Scientist: A face of DUF4240 domain-containing protein from Lentzea mixes oily leucines and a phenylalanine with acidic and basic side chains. How does a minibinder cover the oily parts while satisfying the charges?

The target sequence: MLSALHRGHKPEDLPLLRFLAEQEALCRGNSQGLGEQAALAGFLLAEHRRPEDVWRHFAIKRANFDTGCAYDVEHLLAAGVAATVDHVRASDHPDRDEVLELLDLSLDEDDLEDWFEHRREWFGA

The starting binder: PRRFEEVSSAERVRVAEAFYERNGPEPELSIITPENLPRAREILEEFLEALGVAEDPELRERFEEILEDAARNGGVVVVFLRLLLLRRQ

Predicted structure:
């Protein structure tokens, strides 16, 4: 039986997931709502836990009002709370300071892992 | 006939790029309805043909299930994403 939701984070899927997340950010910037496709693509990308993808997640989160509300900040922190903050601090990205303010949270690494567990259950993994 | 799991990641990326180039960042069929279902199917069949997997019987069965579910809850992009990320269990 084929499953639409992959169970591991195969490295060969990363370019596809990055492309899809980027396209969803563009789509959401021209429309309203979060949409099932943006939520799924964003979570699957977050499962790869790469700190450089913080900017792809931020692009989705800032795309419209609804994504700002519903696209959880834990997506941006996917590589780990400390790892993500360190990456953003070291960056010269124009949104650096805005993202640092957004990530100024009391959320710890255990909270982040609980969030991933609940999201996997929600998507039916 | 070619099986879906034989399609490389690079081939999947190229088809995804072609899909968005042709349809734009905001595809016309963002929500599938009974009225637009024939058109949505046509678009998605084209991409299965581009991957060379249109005749894979396990994929054909799963495609019909995903398309039927998406007609209630999603659009062409959701079906396309689920097809690109299918895995054998």
């Amino acid at each position: 039986m084929l499953s639409a939701l992959h169970r591991g984070h195969k490295p060969e899927d990363l370019p596809l997931l990055r492309f899809l997340a980027e396209q969803e950010a563009l789509c959401r910037g021209n429309s309203q709502g979060l949409g099932e496709q943006a939520a799924l693509a964003g979570f699957l990308l977050a499962e790869h836990r790469r700190p450089e993808d913080v900017w792809r997640h931020f692009a989705i989160k800032r795309a419209n009002f609804d994504t700002g509300c519903a696209y959880d900040v834990e997506h941006l922190l996917a590589a780990g709370v400390a790892a993500t903050v360190d990456h953003v601090r070291a960056s010269d990205h124009p949104d650096r300071d805005e993202v640092l303010e957004l990530l100024d949270l009391s959320l710890d690494e255990d909270d982040l892992e609980d969030w991933f567990e609940h999201r996997r259950e929600w998507f039916g993994a | 006939p070619r099986r879906f799991e034989e399609v490389s990641s690079a081939e999947r990326v190229r088809v995804a790029e072609a899909f968005y180039e042709r349809n734009g960042p905001e595809p016309e069929l963002s929500i599938i309805t009974p009225e637009n279902l024939p058109r949505a199917r046509e678009i998605l069949e084209e991409f299965l043909e581009a991957l060379g997997v249109a005749e894979d019987p396990e994929l054909r069965e799963r495609f019909e299930e995903i398309l039927e579910d998406a007609a209630r809850n999603g659009g062409v992009v959701v079906v396309f994403l689920r097809l690109l990320l299918l895995r054998r269990q």

Colleague: Mainly through its first and fourth helices. The structures here are computed, and every effect comes from comparing modelled interfaces, with nothing measured.

Scientist: Binder Ser9 lies against target Glu12 and hydrogen-bonds to its backbone. Does binding survive S9K intact?

Colleague: No, it is predicted to weaken, with no reliable placement for the binder. This spot may suit a small side chain better than a long one.

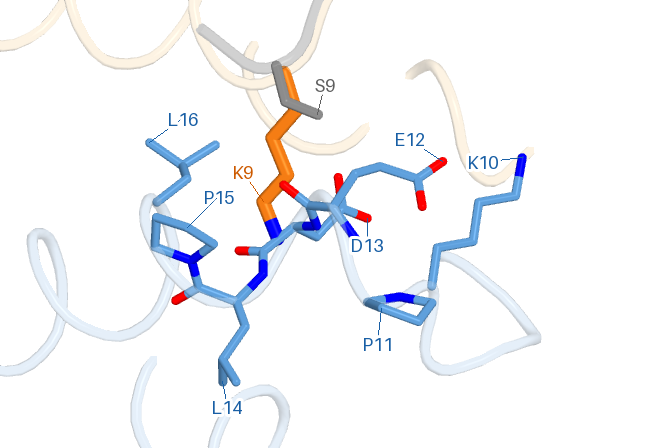
S9K on the earlier pose near target Glu12 and Asp13, with the old side chain gray, the new orange and target residues blue. Only one of the repeated predictions is pictured each time, with dashes for its possible hydrogen bonds; the discussion ignores those that don't recur across predictions.

Scientist: Binder Tyr20 touches target Phe19, Leu20 and Gln23 and hydrogen-bonds to Glu24, while binder Arg87 forms a salt bridge with target Asp13. Is the binder worse after Y20I+R87E?

Colleague: Yes, predicted binding is worse, and the pose is uncertain. Isoleucine lacks the ring and hydroxyl, and glutamate could repel target Asp13. Either might be responsible.

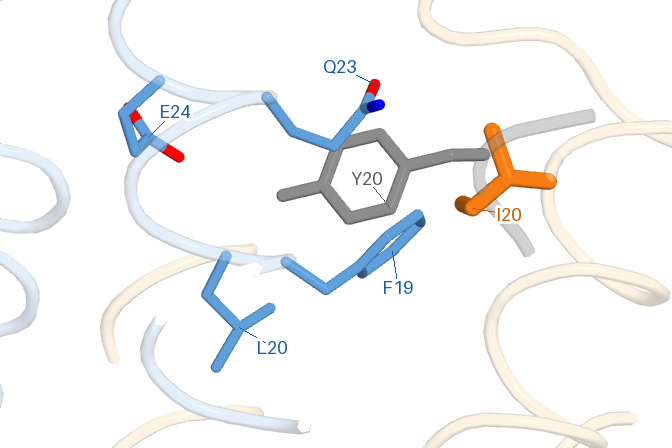
Y20I on the earlier pose, with target Phe19, Leu20, Gln23 and Glu24.

Scientist: Binder Ala16 rests against target Phe19. Would A16R make binding worse or better?

Colleague: Worse, in the prediction, and no dependable pose emerges. A long, charged side chain probably fits poorly against this oily patch.

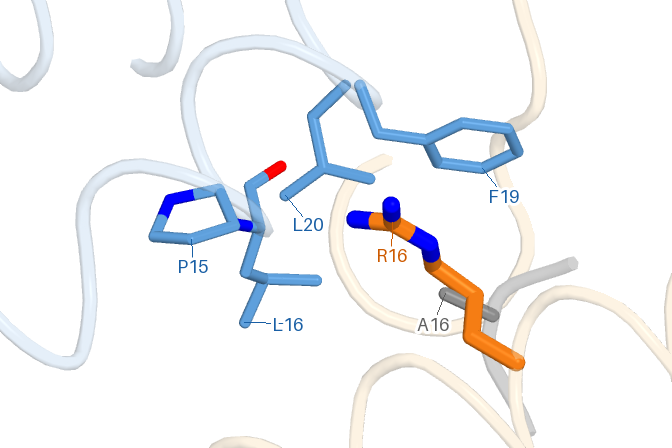
A16R on the earlier pose, with target Leu16 and Phe19.

Scientist: Binder Glu17 touches target Phe19, and binder Val78 touches target Gln37. Does binding hold up under E17F+V78H?

Colleague: No, modelled binding weakens, leaving the new contacts uncertain. Both substitutions add rings that might crowd the interface, but their effects cannot be separated.

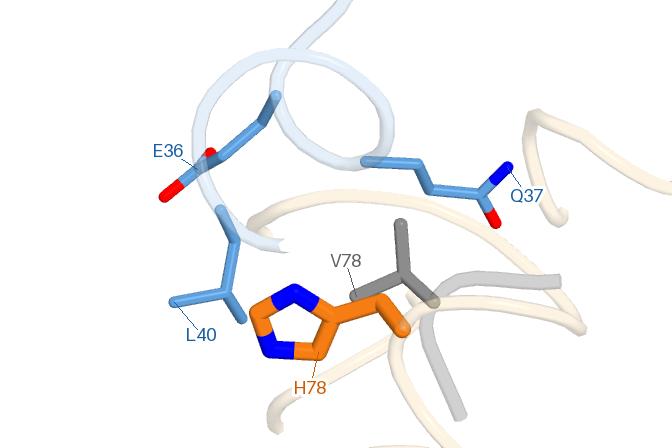
V78H with target Glu36, Gln37 and Leu40.

Scientist: Binder Leu81 sits against target Leu20 and Leu40, and binder Arg87 still pairs with target Asp13. Is L81K+R87E a worse binder than the start?

Colleague: Yes, it is expected to bind worse, without a trustworthy pose. Putting a charge among leucines and reversing one beside an aspartate are both plausible costs. R87E never appears alone, so its share is unknown.

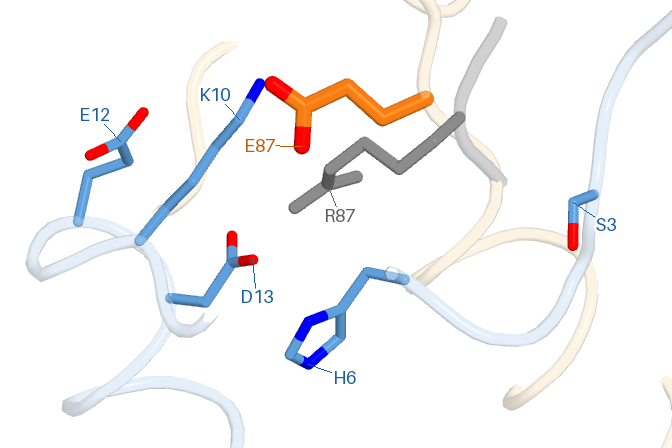
R87E on the earlier pose, with target Lys10 and Asp13.

Scientist: Binder Arg12 only grazes target Leu16, and binder Val13 contacts target Pro15 and Leu16. Would R12F+V13Q hurt or help?

Colleague: It helps predicted binding and becomes the best design so far. Binder Phe12 packs against target Leu16, while binder Gln13 keeps valine's contacts and hydrogen-bonds to the Leu16 backbone. The pose shifts, adding a hydrogen bond from binder Ser9 to target Asp13 and parting binder Ala16 from target Phe19. Better coverage of the leucine may contribute, but the credit belongs to the pair.

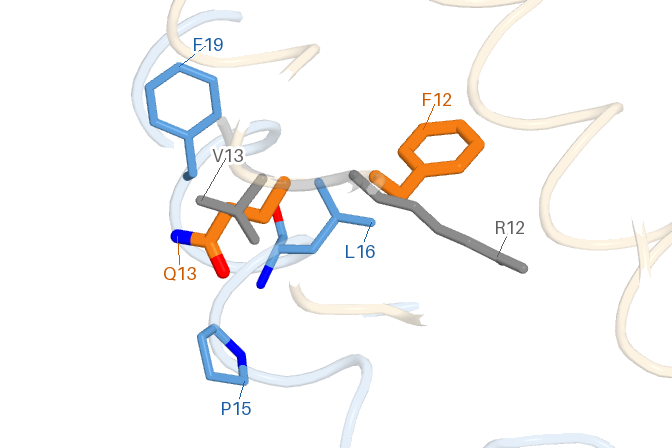
R12F+V13Q with target Pro15, Leu16 and Phe19.

Scientist: Binder Arg88 touches target His9 and hydrogen-bonds to the backbone of target Gly8. Does binding survive R88Y?

Colleague: Yes, predicted binding is about the same, so arginine stays. Tyrosine contacts target Ala4, His9 and Lys10 and hydrogen-bonds to Asp13, but gives up the Gly8 bond. The gains and losses may cancel.

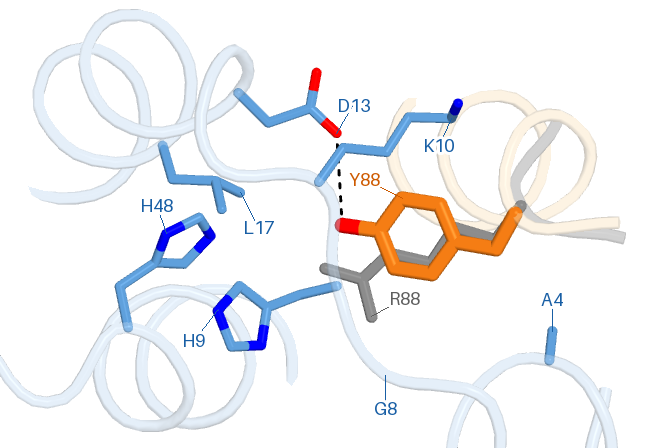
R88Y with target Ala4, His9, Lys10 and Asp13.

Scientist: Binder Phe12 now covers target Leu16. Does F12V leave it a worse binder?

Colleague: No, modelled binding is about the same, and phenylalanine stays. Valine still reaches target Leu16, suggesting that a modest nonpolar side chain is enough.

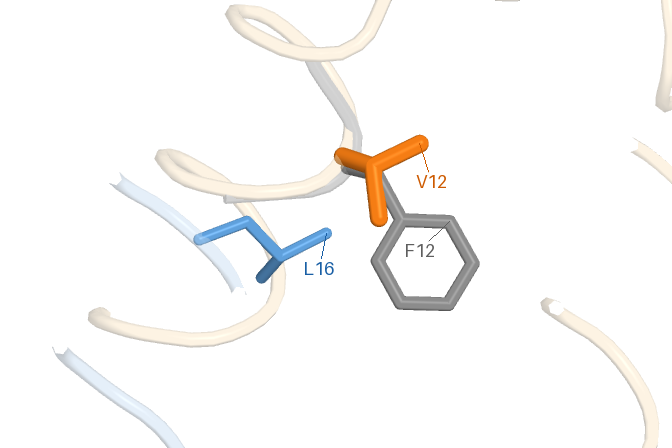
F12V with target Leu16.

Scientist: Binder Ser30, in a loop, brushes target Cys27, Arg28 and Gln37. Would S30R be worse or better?

Colleague: Neither, by prediction, so it is not kept. Arginine leans on target Cys27 but finds no salt bridge, which may be why its charge adds little.

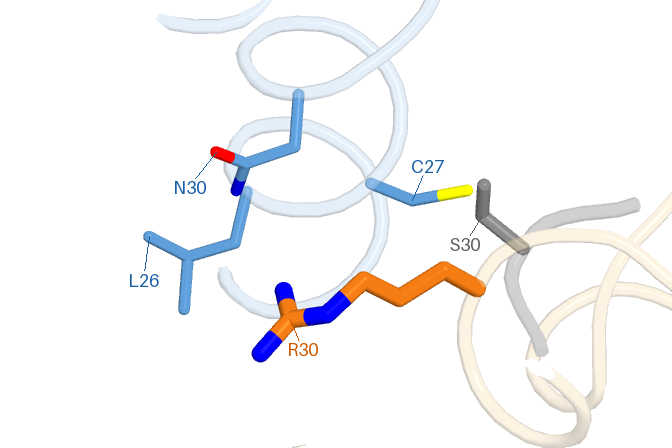
S30R with the old binder laid onto the new pose, near target Leu26, Cys27 and Asn30.

Scientist: Back to binder Arg88, with its contacts to target Gly8 and His9. Does binding come through R88N intact?

Colleague: Yes, and it is predicted to improve, making this the best design so far. Asparagine keeps the bond to the target's Gly8 backbone, touches Lys10 and hydrogen-bonds to Asp13. Binder Leu84 also gains contact with that aspartate. Since tyrosine reaches it too without benefit, the advantage may lie in a compact amide satisfying backbone and acid together.

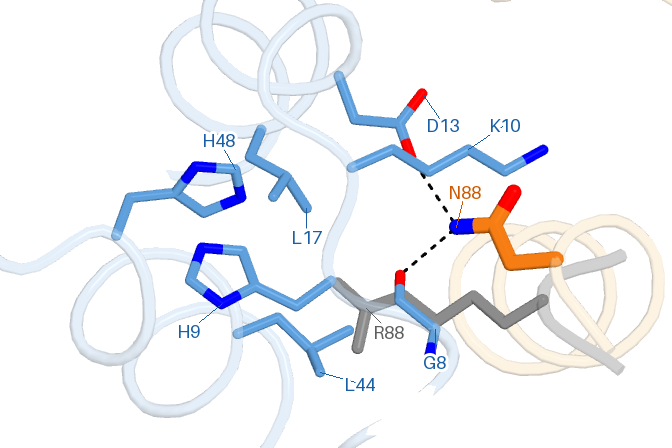
R88N with target Gly8, Lys10 and Asp13.

Scientist: Binder Gln13 lies against target Pro15 and Leu16, and binder Pro25 just skims target Cys27. Is the binder worse after Q13S+P25H?

Colleague: Yes, it binds worse in the prediction. Serine retains only target Leu16, histidine finds no lasting partner, and binder Ser9 loses its packing against target Glu12 and Asp13. The shorter side chain could be the cause, or the loop could miss proline's stiffness.

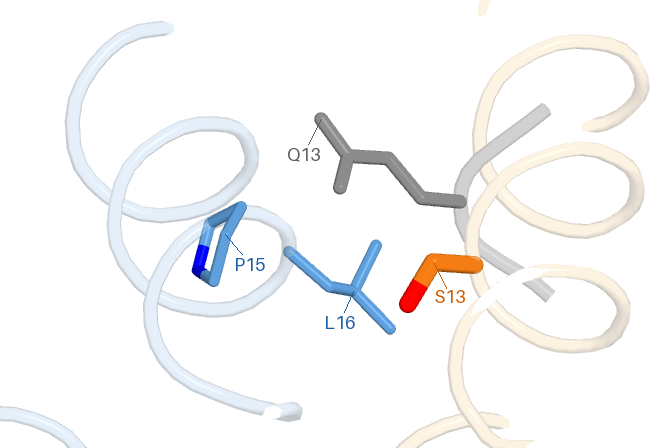
Q13S with target Pro15 and Leu16.

Scientist: Binder Arg22 has no consistent contact with the target. Would R22E hurt or help?

Colleague: Neither, as modelled, and arginine stays. Glutamate makes no lasting contact either, so the position probably lies too far out for its charge to matter.

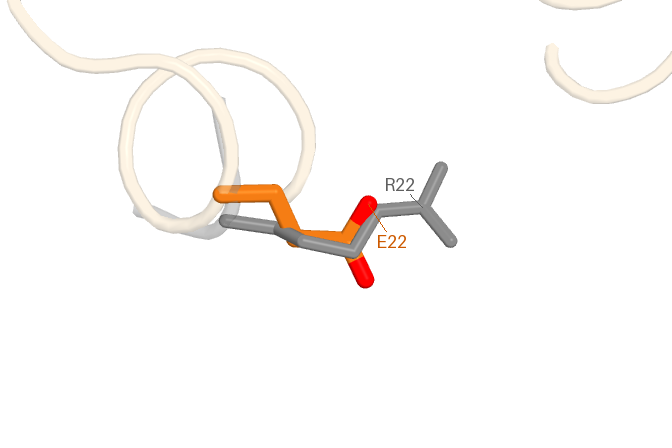
R22E, with no target residue close enough to be drawn.

Scientist: Binder Val77 now makes only glancing contact with target Glu24. Does binding survive V77I?

Colleague: Yes, predicted binding is essentially unchanged, so valine stays. Isoleucine reaches target Leu20 and Gln37, and binder Ser30 gains a hydrogen bond to target Arg28. Why these bring no benefit is unclear.

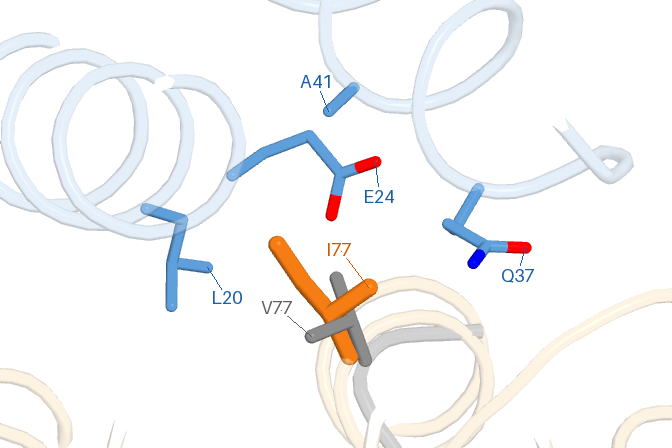
V77I with target Leu20, Glu24 and Gln37.

Scientist: Binder Val78 rests on target Gln37. Does V78E make a worse binder?

Colleague: No, it is predicted to bind better and becomes the best design so far. The local contacts do not explain it, since glutamate sits near the like charge of target Glu24. Elsewhere, binder Ser30 settles against target Cys27 and binder Ile31 against target Leu34, while binder Gly75 loses a backbone bond to target Gln37. The benefit may come indirectly, through the loop.

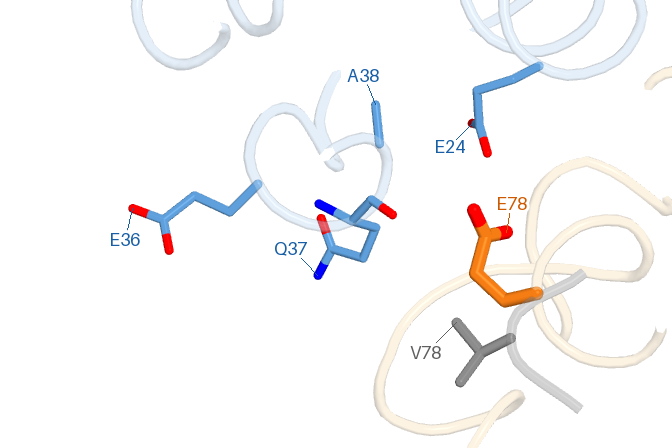
V78E with target Glu24, Glu36 and Gln37.

Scientist: Binder Leu81 contacts target Leu20, Leu40 and Ala41. Would L81A be worse or better?

Colleague: Neither, in the model, and leucine stays. Alanine loses target Leu20 but keeps Leu40 and Ala41. Binder Glu78 gains contact with target Ala39 and Leu40, including a hydrogen bond to the latter's backbone, which may compensate.

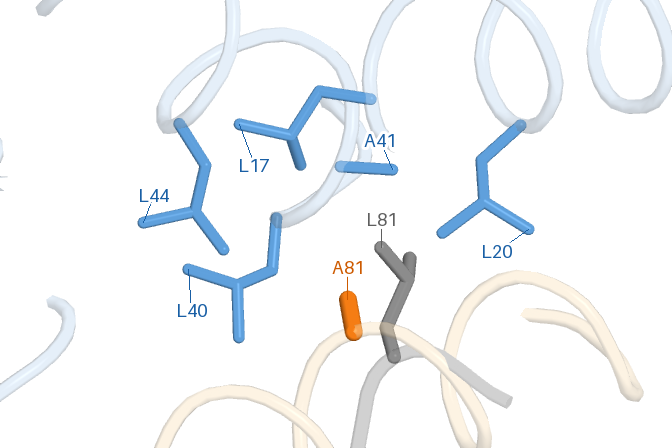
L81A with target Leu20, Leu40 and Ala41.

Scientist: Binder Glu17 still lies against target Phe19. Does binding survive E17M intact?

Colleague: No, predicted binding is far weaker. Methionine touches target Pro15, Leu16 and Phe19, but the pose shifts, separating binder Ser9, Ile31 and Val77 from target Asp13, Leu34 and Gln23, respectively. A nonpolar side chain here may draw the helix into a poorer position, which would also fit the earlier design containing E17F.

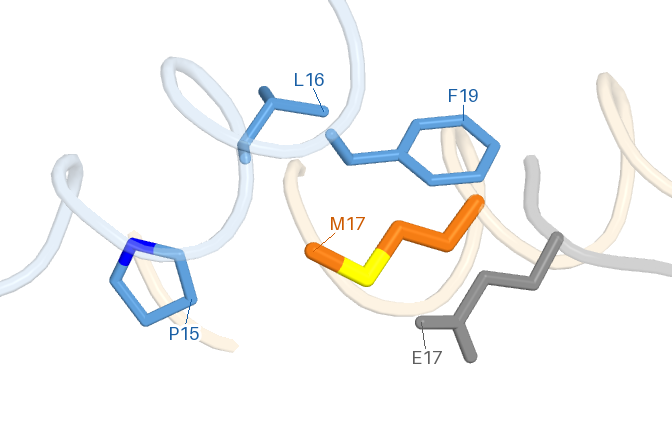
E17M with target Pro15, Leu16 and Phe19.

Scientist: Binder Ser9 now touches and hydrogen-bonds to both the backbone of target Glu12 and target Asp13. Is the binder worse after S9Y?

Colleague: Yes, it is predicted to bind far worse. Tyrosine keeps the backbone bond but loses the one to target Asp13. The pose moves, and binder Ser30 and Ile31 lose their packing against target Cys27 and Leu34. Together with the lysine result, this suggests little room for bulk.

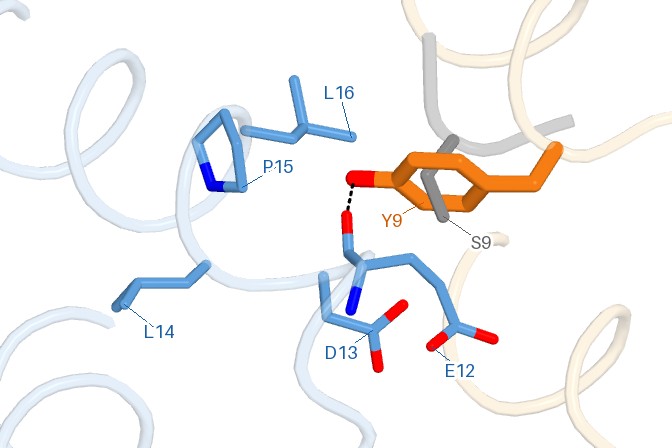
S9Y with target Glu12 and Asp13.

Scientist: Binder Asn73 sits against target Gln37. Would N73Y hurt or help?

Colleague: Neither, by prediction, so asparagine stays. Tyrosine's backbone hydrogen-bonds to target Gln37, while binder Ile31 loses target Leu34. The ring itself seems to add little.

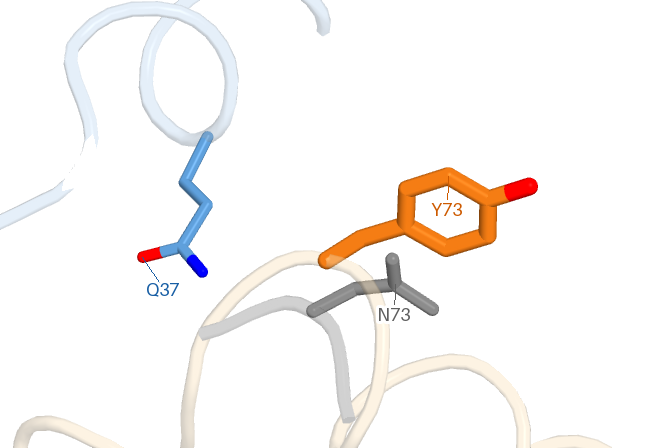
N73Y with target Gln37.

Scientist: Which design comes out best overall?

Colleague: The one carrying R12F+V13Q+V78E+R88N. It is predicted to bind far better than the start, with a confidently modelled interface.

Its sequence: PRRFEEVSSAEFQRVAEAFYERNGPEPELSIITPENLPRAREILEEFLEALGVAEDPELRERFEEILEDAARNGGVVEVFLRLLLLRNQ

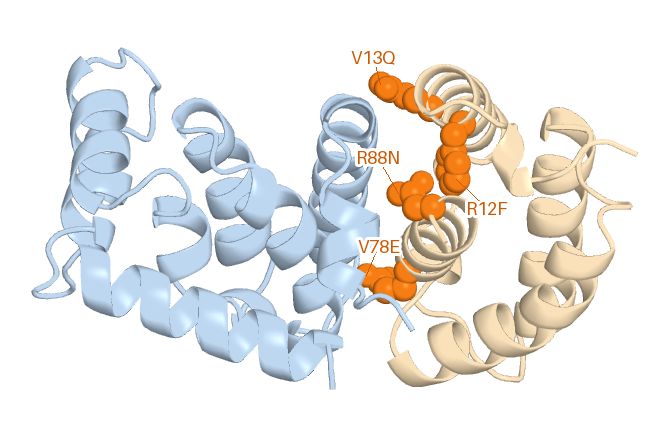
The whole final complex, with the target pale blue, the binder pale orange and side chains that differ from the start as orange spheres.

Scientist: So what does this target want from a binder?

Colleague: The predictions favor nonpolar cover for its leucines, with compact polar groups around its Asp13. On the binder's first helix, that means a small hydrogen-bonding Ser9, phenylalanine or valine at 12, and Gln13 against target Pro15 and Leu16. Binder Glu17 and Tyr20 lie against target Phe19.

On the fourth helix, binder Phe80, Leu81, Leu84 and Leu85 cover target Leu16, Leu17, Leu20, Leu40 and Leu44, though alanine is tolerated at 81. Binder Arg87 and Asn88 engage target Asp13, with the asparagine also bonding to the backbone of target Arg7 in this pose. Glutamate is favored at binder position 78, perhaps because the binder's Ser30 and Ile31 then pack better.

The predictions argue against bulk at binder position 9, arginine at 16 and methionine at 17. Isoleucine at 20, lysine at 81 and glutamate at 87 are suspect, though seen only in combinations. Above all, avoid adding a local contact at the expense of the pose that holds the rest of the interface together.